Engineer: The target is an HPt domain-containing protein from Nitrospira.

Target sequence: MSEYAAILDLPAALNRLDGDKELFLTLAGMFLERTVQDIVSIRAALDAHDLPRLAKEAHRLKGSAMEFCAAPMVEAAKQLEHSARSGVANDMSVLYGTMQQELDRLTTALEAIIHTGFPE

Starting minibinder: QQQQQQRRRRRFNHILNFAREQFEDYLRYKRRLEDDDDVDEERRRRVERRAQLLRELFRHVIRRYDPDFREEFLRELRDVDPDFDFEDFLNQ

Analyst: The structures here are models, so every effect on binding is a prediction and not a measurement.

Engineer: The first candidate is E56S, in the binder's second helix. How does it fare?

Analyst: It ranks about level with the start, which remains the running best. Glutamate only grazes target T26, and serine does the same, so the acid seems to contribute little here.

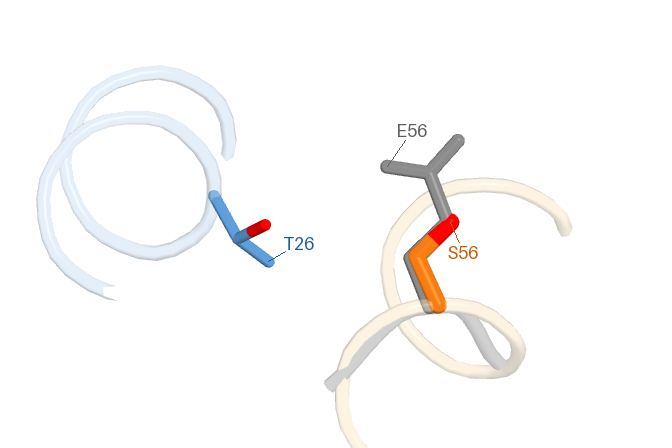
E56S near target T26, with the old side chain in gray, the new one in orange and target residues in blue. Only one of the repeated predictions is pictured each time, with dashes for its possible hydrogen bonds; only those that persist from model to model count as bonds in the text.

Engineer: What about D25L, in the first helix?

Analyst: That is predicted to weaken binding, so it is dropped. Binder D25 forms salt bridges with target R34 and R60. Leucine cannot pair with those positive charges, which may be why the candidate has no reliable modeled placement.

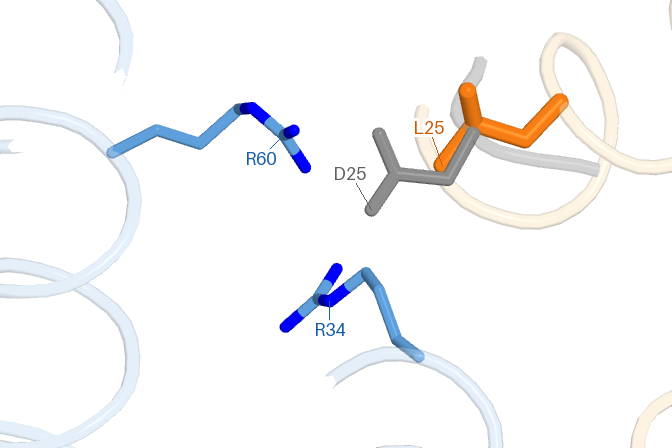
D25L with target R34 and R60.

Engineer: And R28W, a turn further along?

Analyst: The ranking hardly moves, and the start stays. Binder R28 lies near the like charge of target R60. Tryptophan removes that pairing but finds no lasting partner, so any repulsion there appears to cost little.

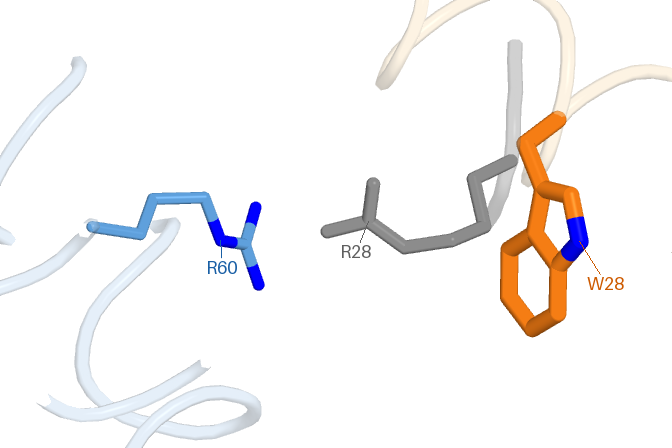
R28W beside target R60.

Engineer: What does R64M do in the second helix?

Analyst: It is no better or worse by the score, and is not kept. Binder R64 bridges to target D20 and E22, while methionine just brushes D20. Those salt bridges look dispensable in the starting design, perhaps because water competes well for exposed charges.

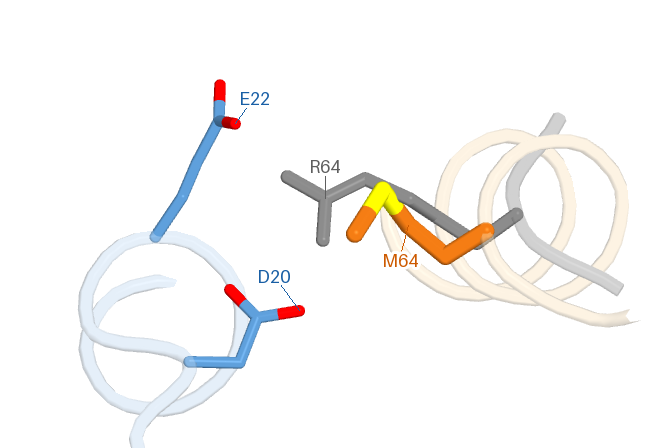
R64M with target D20 and E22.

Engineer: How about R49K+R63H, both in that helix?

Analyst: Predicted binding is essentially unchanged, so the start stands. Lysine still rests against target E33 but lacks the salt bridge that binder R49 makes. Histidine gives up binder R63's bridge to target E22. The design seems to tolerate both losses.

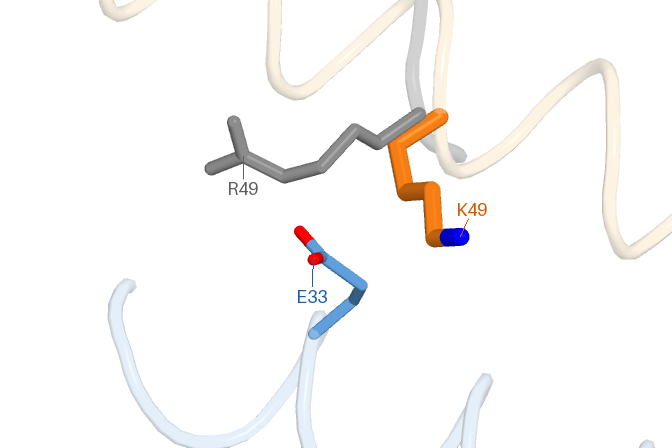
R49K next to target E33.

Engineer: Next is H14F+L53V, one substitution in each helix.

Analyst: This pair ranks far worse and is discarded. Binder H14 hydrogen-bonds to target R16 and E67, and binder L53 lies against target G29, M30 and E33. After the change, the binder's position is too uncertain to read contacts. Phenylalanine may fit poorly, or valine may be too short, but the effects cannot be separated.

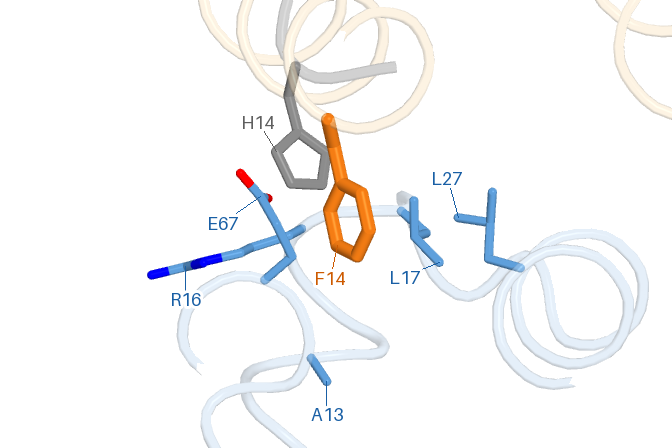
H14F among target A13, R16, L17, L27 and E67.

Engineer: What happens with R11I+E21P, in the first helix?

Analyst: Together they are predicted to strengthen binding, and this becomes the running best. Isoleucine trades binder R11's salt bridge with target D18 for packing against target L17 and D18, while binder R7 takes up the charge pairing. At binder position 21, a backbone hydrogen bond to target R34 replaces glutamate's salt bridge.

Binder F18 also reaches target F68, and binder Q22 bonds to the backbone of target M30, though binder D25 loses target R60. More nonpolar contact could explain the gain, but neither substitution can be credited alone.

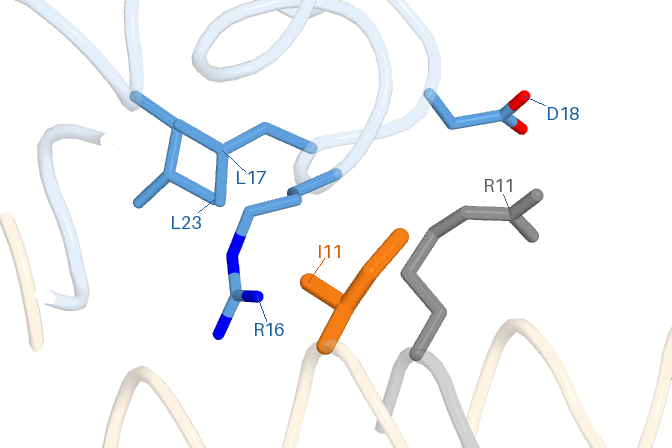
R11I with target R16, L17, D18 and L23.

Engineer: On that new background, what about D25N+R64M?

Analyst: It is far inferior by the score and is rejected. The salt bridges from binder D25 to target R34 and binder R64 to target D20 are no longer possible, and the modeled complex is unreliable. R64M was neutral in the starting design, whereas D25L ranked worse. That suggests the charge at position 25 matters, since asparagine keeps roughly the same shape, though the background has changed.

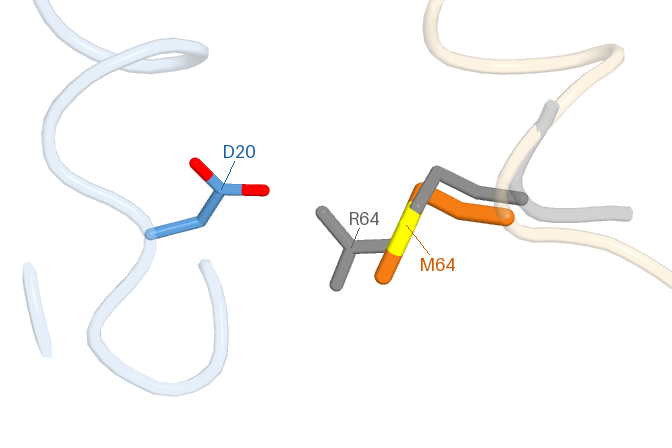
R64M near target D18's neighbor along the chain, D20.

Engineer: And R7D, near the binder's N terminus?

Analyst: It is expected to hurt, so R7 stays. Arginine pairs with target D18, while aspartate holds no contact and would be repelled by that acid. Binder D25 regains target R60, but binder Q22 loses its backbone bond to target M30.

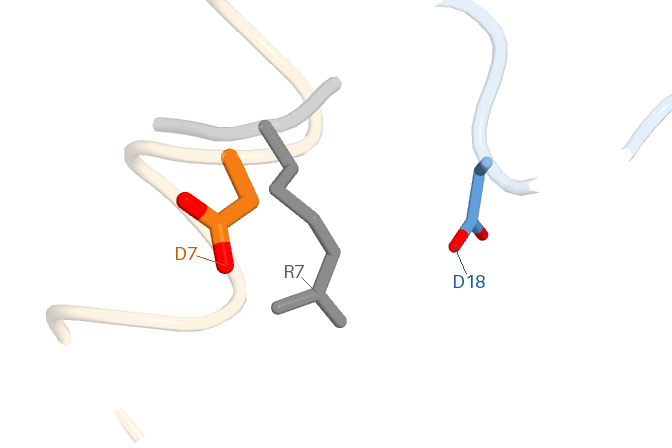
R7D and target D18.

Engineer: How does L53V+L57W do, in the second helix?

Analyst: Predicted binding weakens sharply, and the running best holds. Binder L53 covers target G29 and M30, and binder L57 covers target T26 and M30. With one shortened and the other much enlarged, no dependable binding arrangement emerges. The patch may need leucine's shape. L53V has now appeared in two poor candidates, but never by itself.

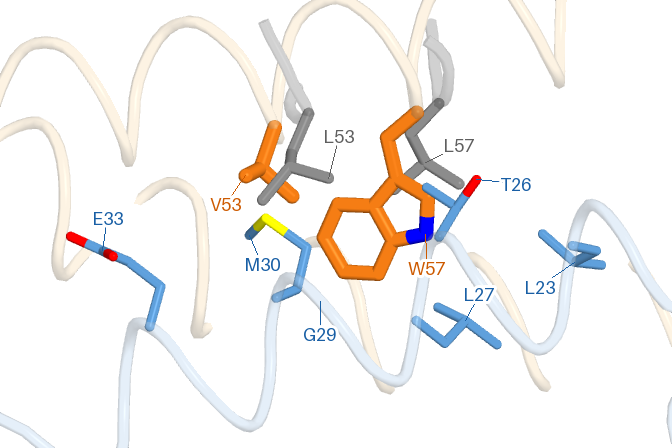
L57W and L53V facing target L23, T26, L27, G29, M30 and E33.

Engineer: Back in the first helix, what about I15G+N17A?

Analyst: That ranks much worse and is set aside. Binder I15 nestles against target L23, while binder N17 has no persistent partner. The candidate's placement is too doubtful to show new contacts. Glycine removes a hydrophobic side chain and tends to destabilize helices, making it the likelier cause, though that is an inference.

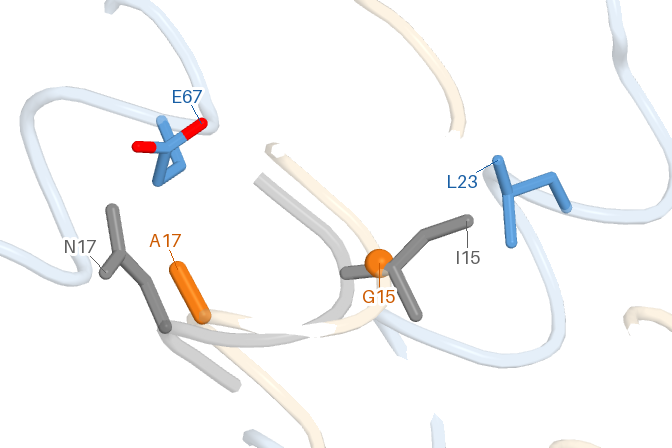
I15G and N17A with target L23 and E67.

Engineer: What comes of P21I+R46L?

Analyst: It is expected to hurt considerably, so neither substitution is kept. Binder position 21 loses its backbone bond to target R34, and isoleucine only skims target S64. Binder position 46 stays marginal, brushing target E33 and Q37 instead of E33 and V36.

Binder Q22 loses its bond to target M30, binder R50 leaves target E33, and binder L57 leaves target T26. Binder D25 pairs with target R60 again, but binder R28 also nears that like charge. Proline may favor a better seating of the helices, although R46L could share the blame.

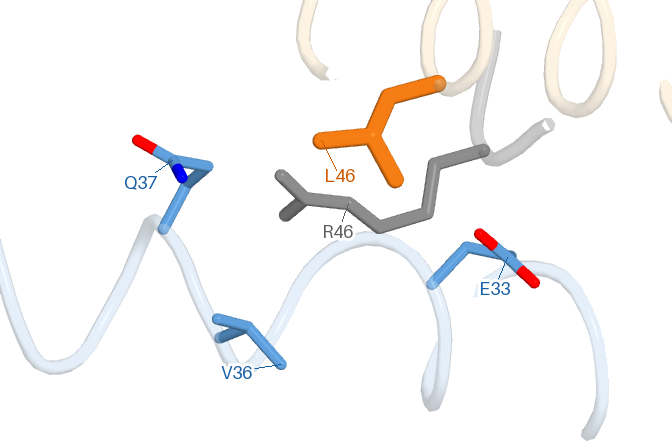
R46L near target E33, V36 and Q37.

Engineer: And R7Y+R49N, one in each helix?

Analyst: This one is inferior by the score and is not adopted. Tyrosine makes only glancing contact with target D18, as does asparagine with target E33, where both arginines formed salt bridges. The result fits the earlier sign that binder position 7 prefers a positive charge, but R49N may contribute too.

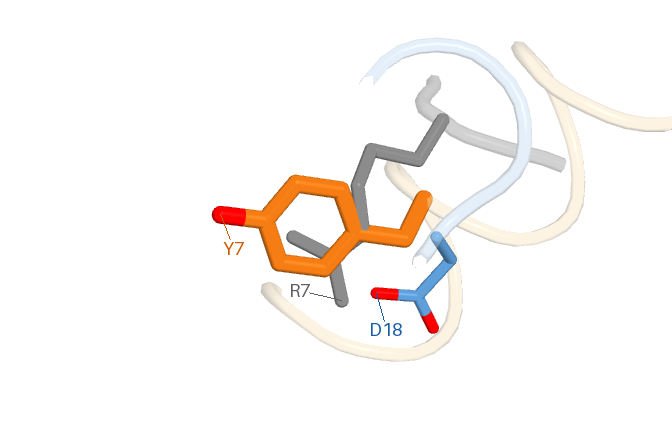
R7Y beside target D18.

Engineer: What about L54A+E56S, in the second helix?

Analyst: The pair is predicted to weaken binding, leaving the running best as it is. Binder L54 leans on target M30, which alanine no longer reaches. Serine, like glutamate, scarcely meets target T26. Because E56S was neutral in the starting design, the lost leucine packing is the more probable cause.

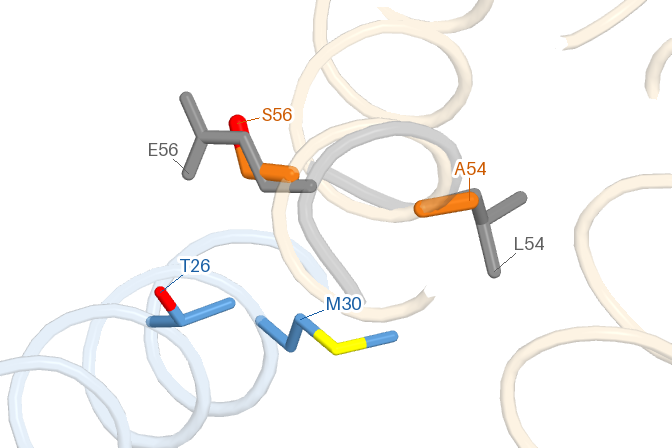
L54A and E56S with target T26 and M30.

Engineer: How does N17R+E56R turn out?

Analyst: It ranks better and becomes the running best, joining R11I+E21P. Binder position 17, previously without a stable partner, now forms a salt bridge with target E67. Binder R56 lies along target T26 and hydrogen-bonds to it, where glutamate hardly made contact. Arginine's reach plausibly helps at both sites, but their shares are unknown.

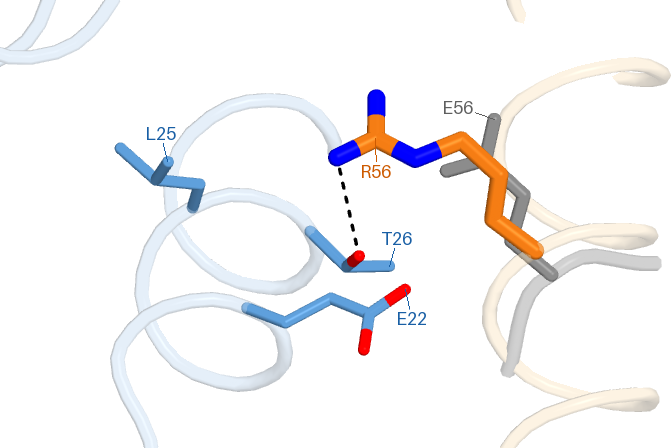
E56R with target E22, L25 and T26.

Engineer: And H14I, in the first helix?

Analyst: It is predicted to strengthen binding greatly, and it is carried forward. Binder H14 touches and hydrogen-bonds to target E67. Isoleucine gives up that bond but fits against target R16, L17 and E67. Binder R10 now settles against target R16, and binder R17 against target G63 and E67.

Some contacts go, including binder P21's backbone bond to target R34. Still, a compact hydrophobic side chain appears to suit this spot, meeting a leucine and the nonpolar stems of charged residues. The earlier H14F came with L53V, so it does not settle whether a larger ring fits.

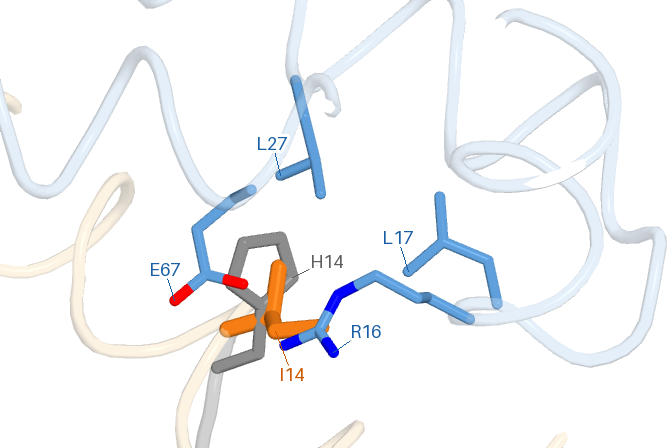
H14I among target R16, L17, L27 and E67.

Engineer: Which design is best overall?

Analyst: The one carrying R11I+H14I+N17R+E21P+E56R. It ranks far better than the start, and its interface is modeled with confidence.

Final sequence: QQQQQQRRRRIFNIILRFARPQFEDYLRYKRRLEDDDDVDEERRRRVERRAQLLRRLFRHVIRRYDPDFREEFLRELRDVDPDFDFEDFLNQ

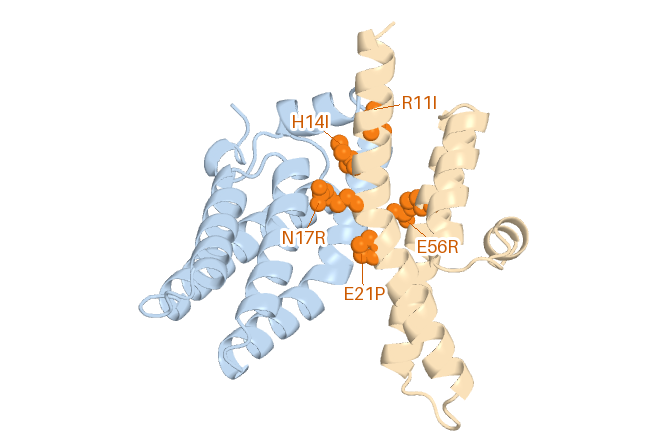
The final complex, with the target in pale blue, the binder in pale orange and side chains that differ from the start as orange spheres.

Engineer: What does this target want from a binder?

Analyst: The predictions favor a hydrophobic center spread over both binder helices. In the first, I11 and I14 cover target L17, I15 meets target L23, and F18 lies among target L27, M30, F31 and F68. In the second, L53, L54 and L57 surround target M30. H14I is the only gain traced to a single substitution.

Around that center, they favor an acid at binder position 25 for target R34, and arginines at binder positions 7, 17 and 56 for target D18, E67 and T26. Proline at binder position 21 is worth keeping. Binder positions 28, 63 and 64 look more forgiving, at least in the starting design.

The predictions argue against neutralizing binder D25, reversing the charge of binder R7, shrinking the central hydrophobic side chains or placing tryptophan at binder position 57, though most of those warnings rest on paired substitutions.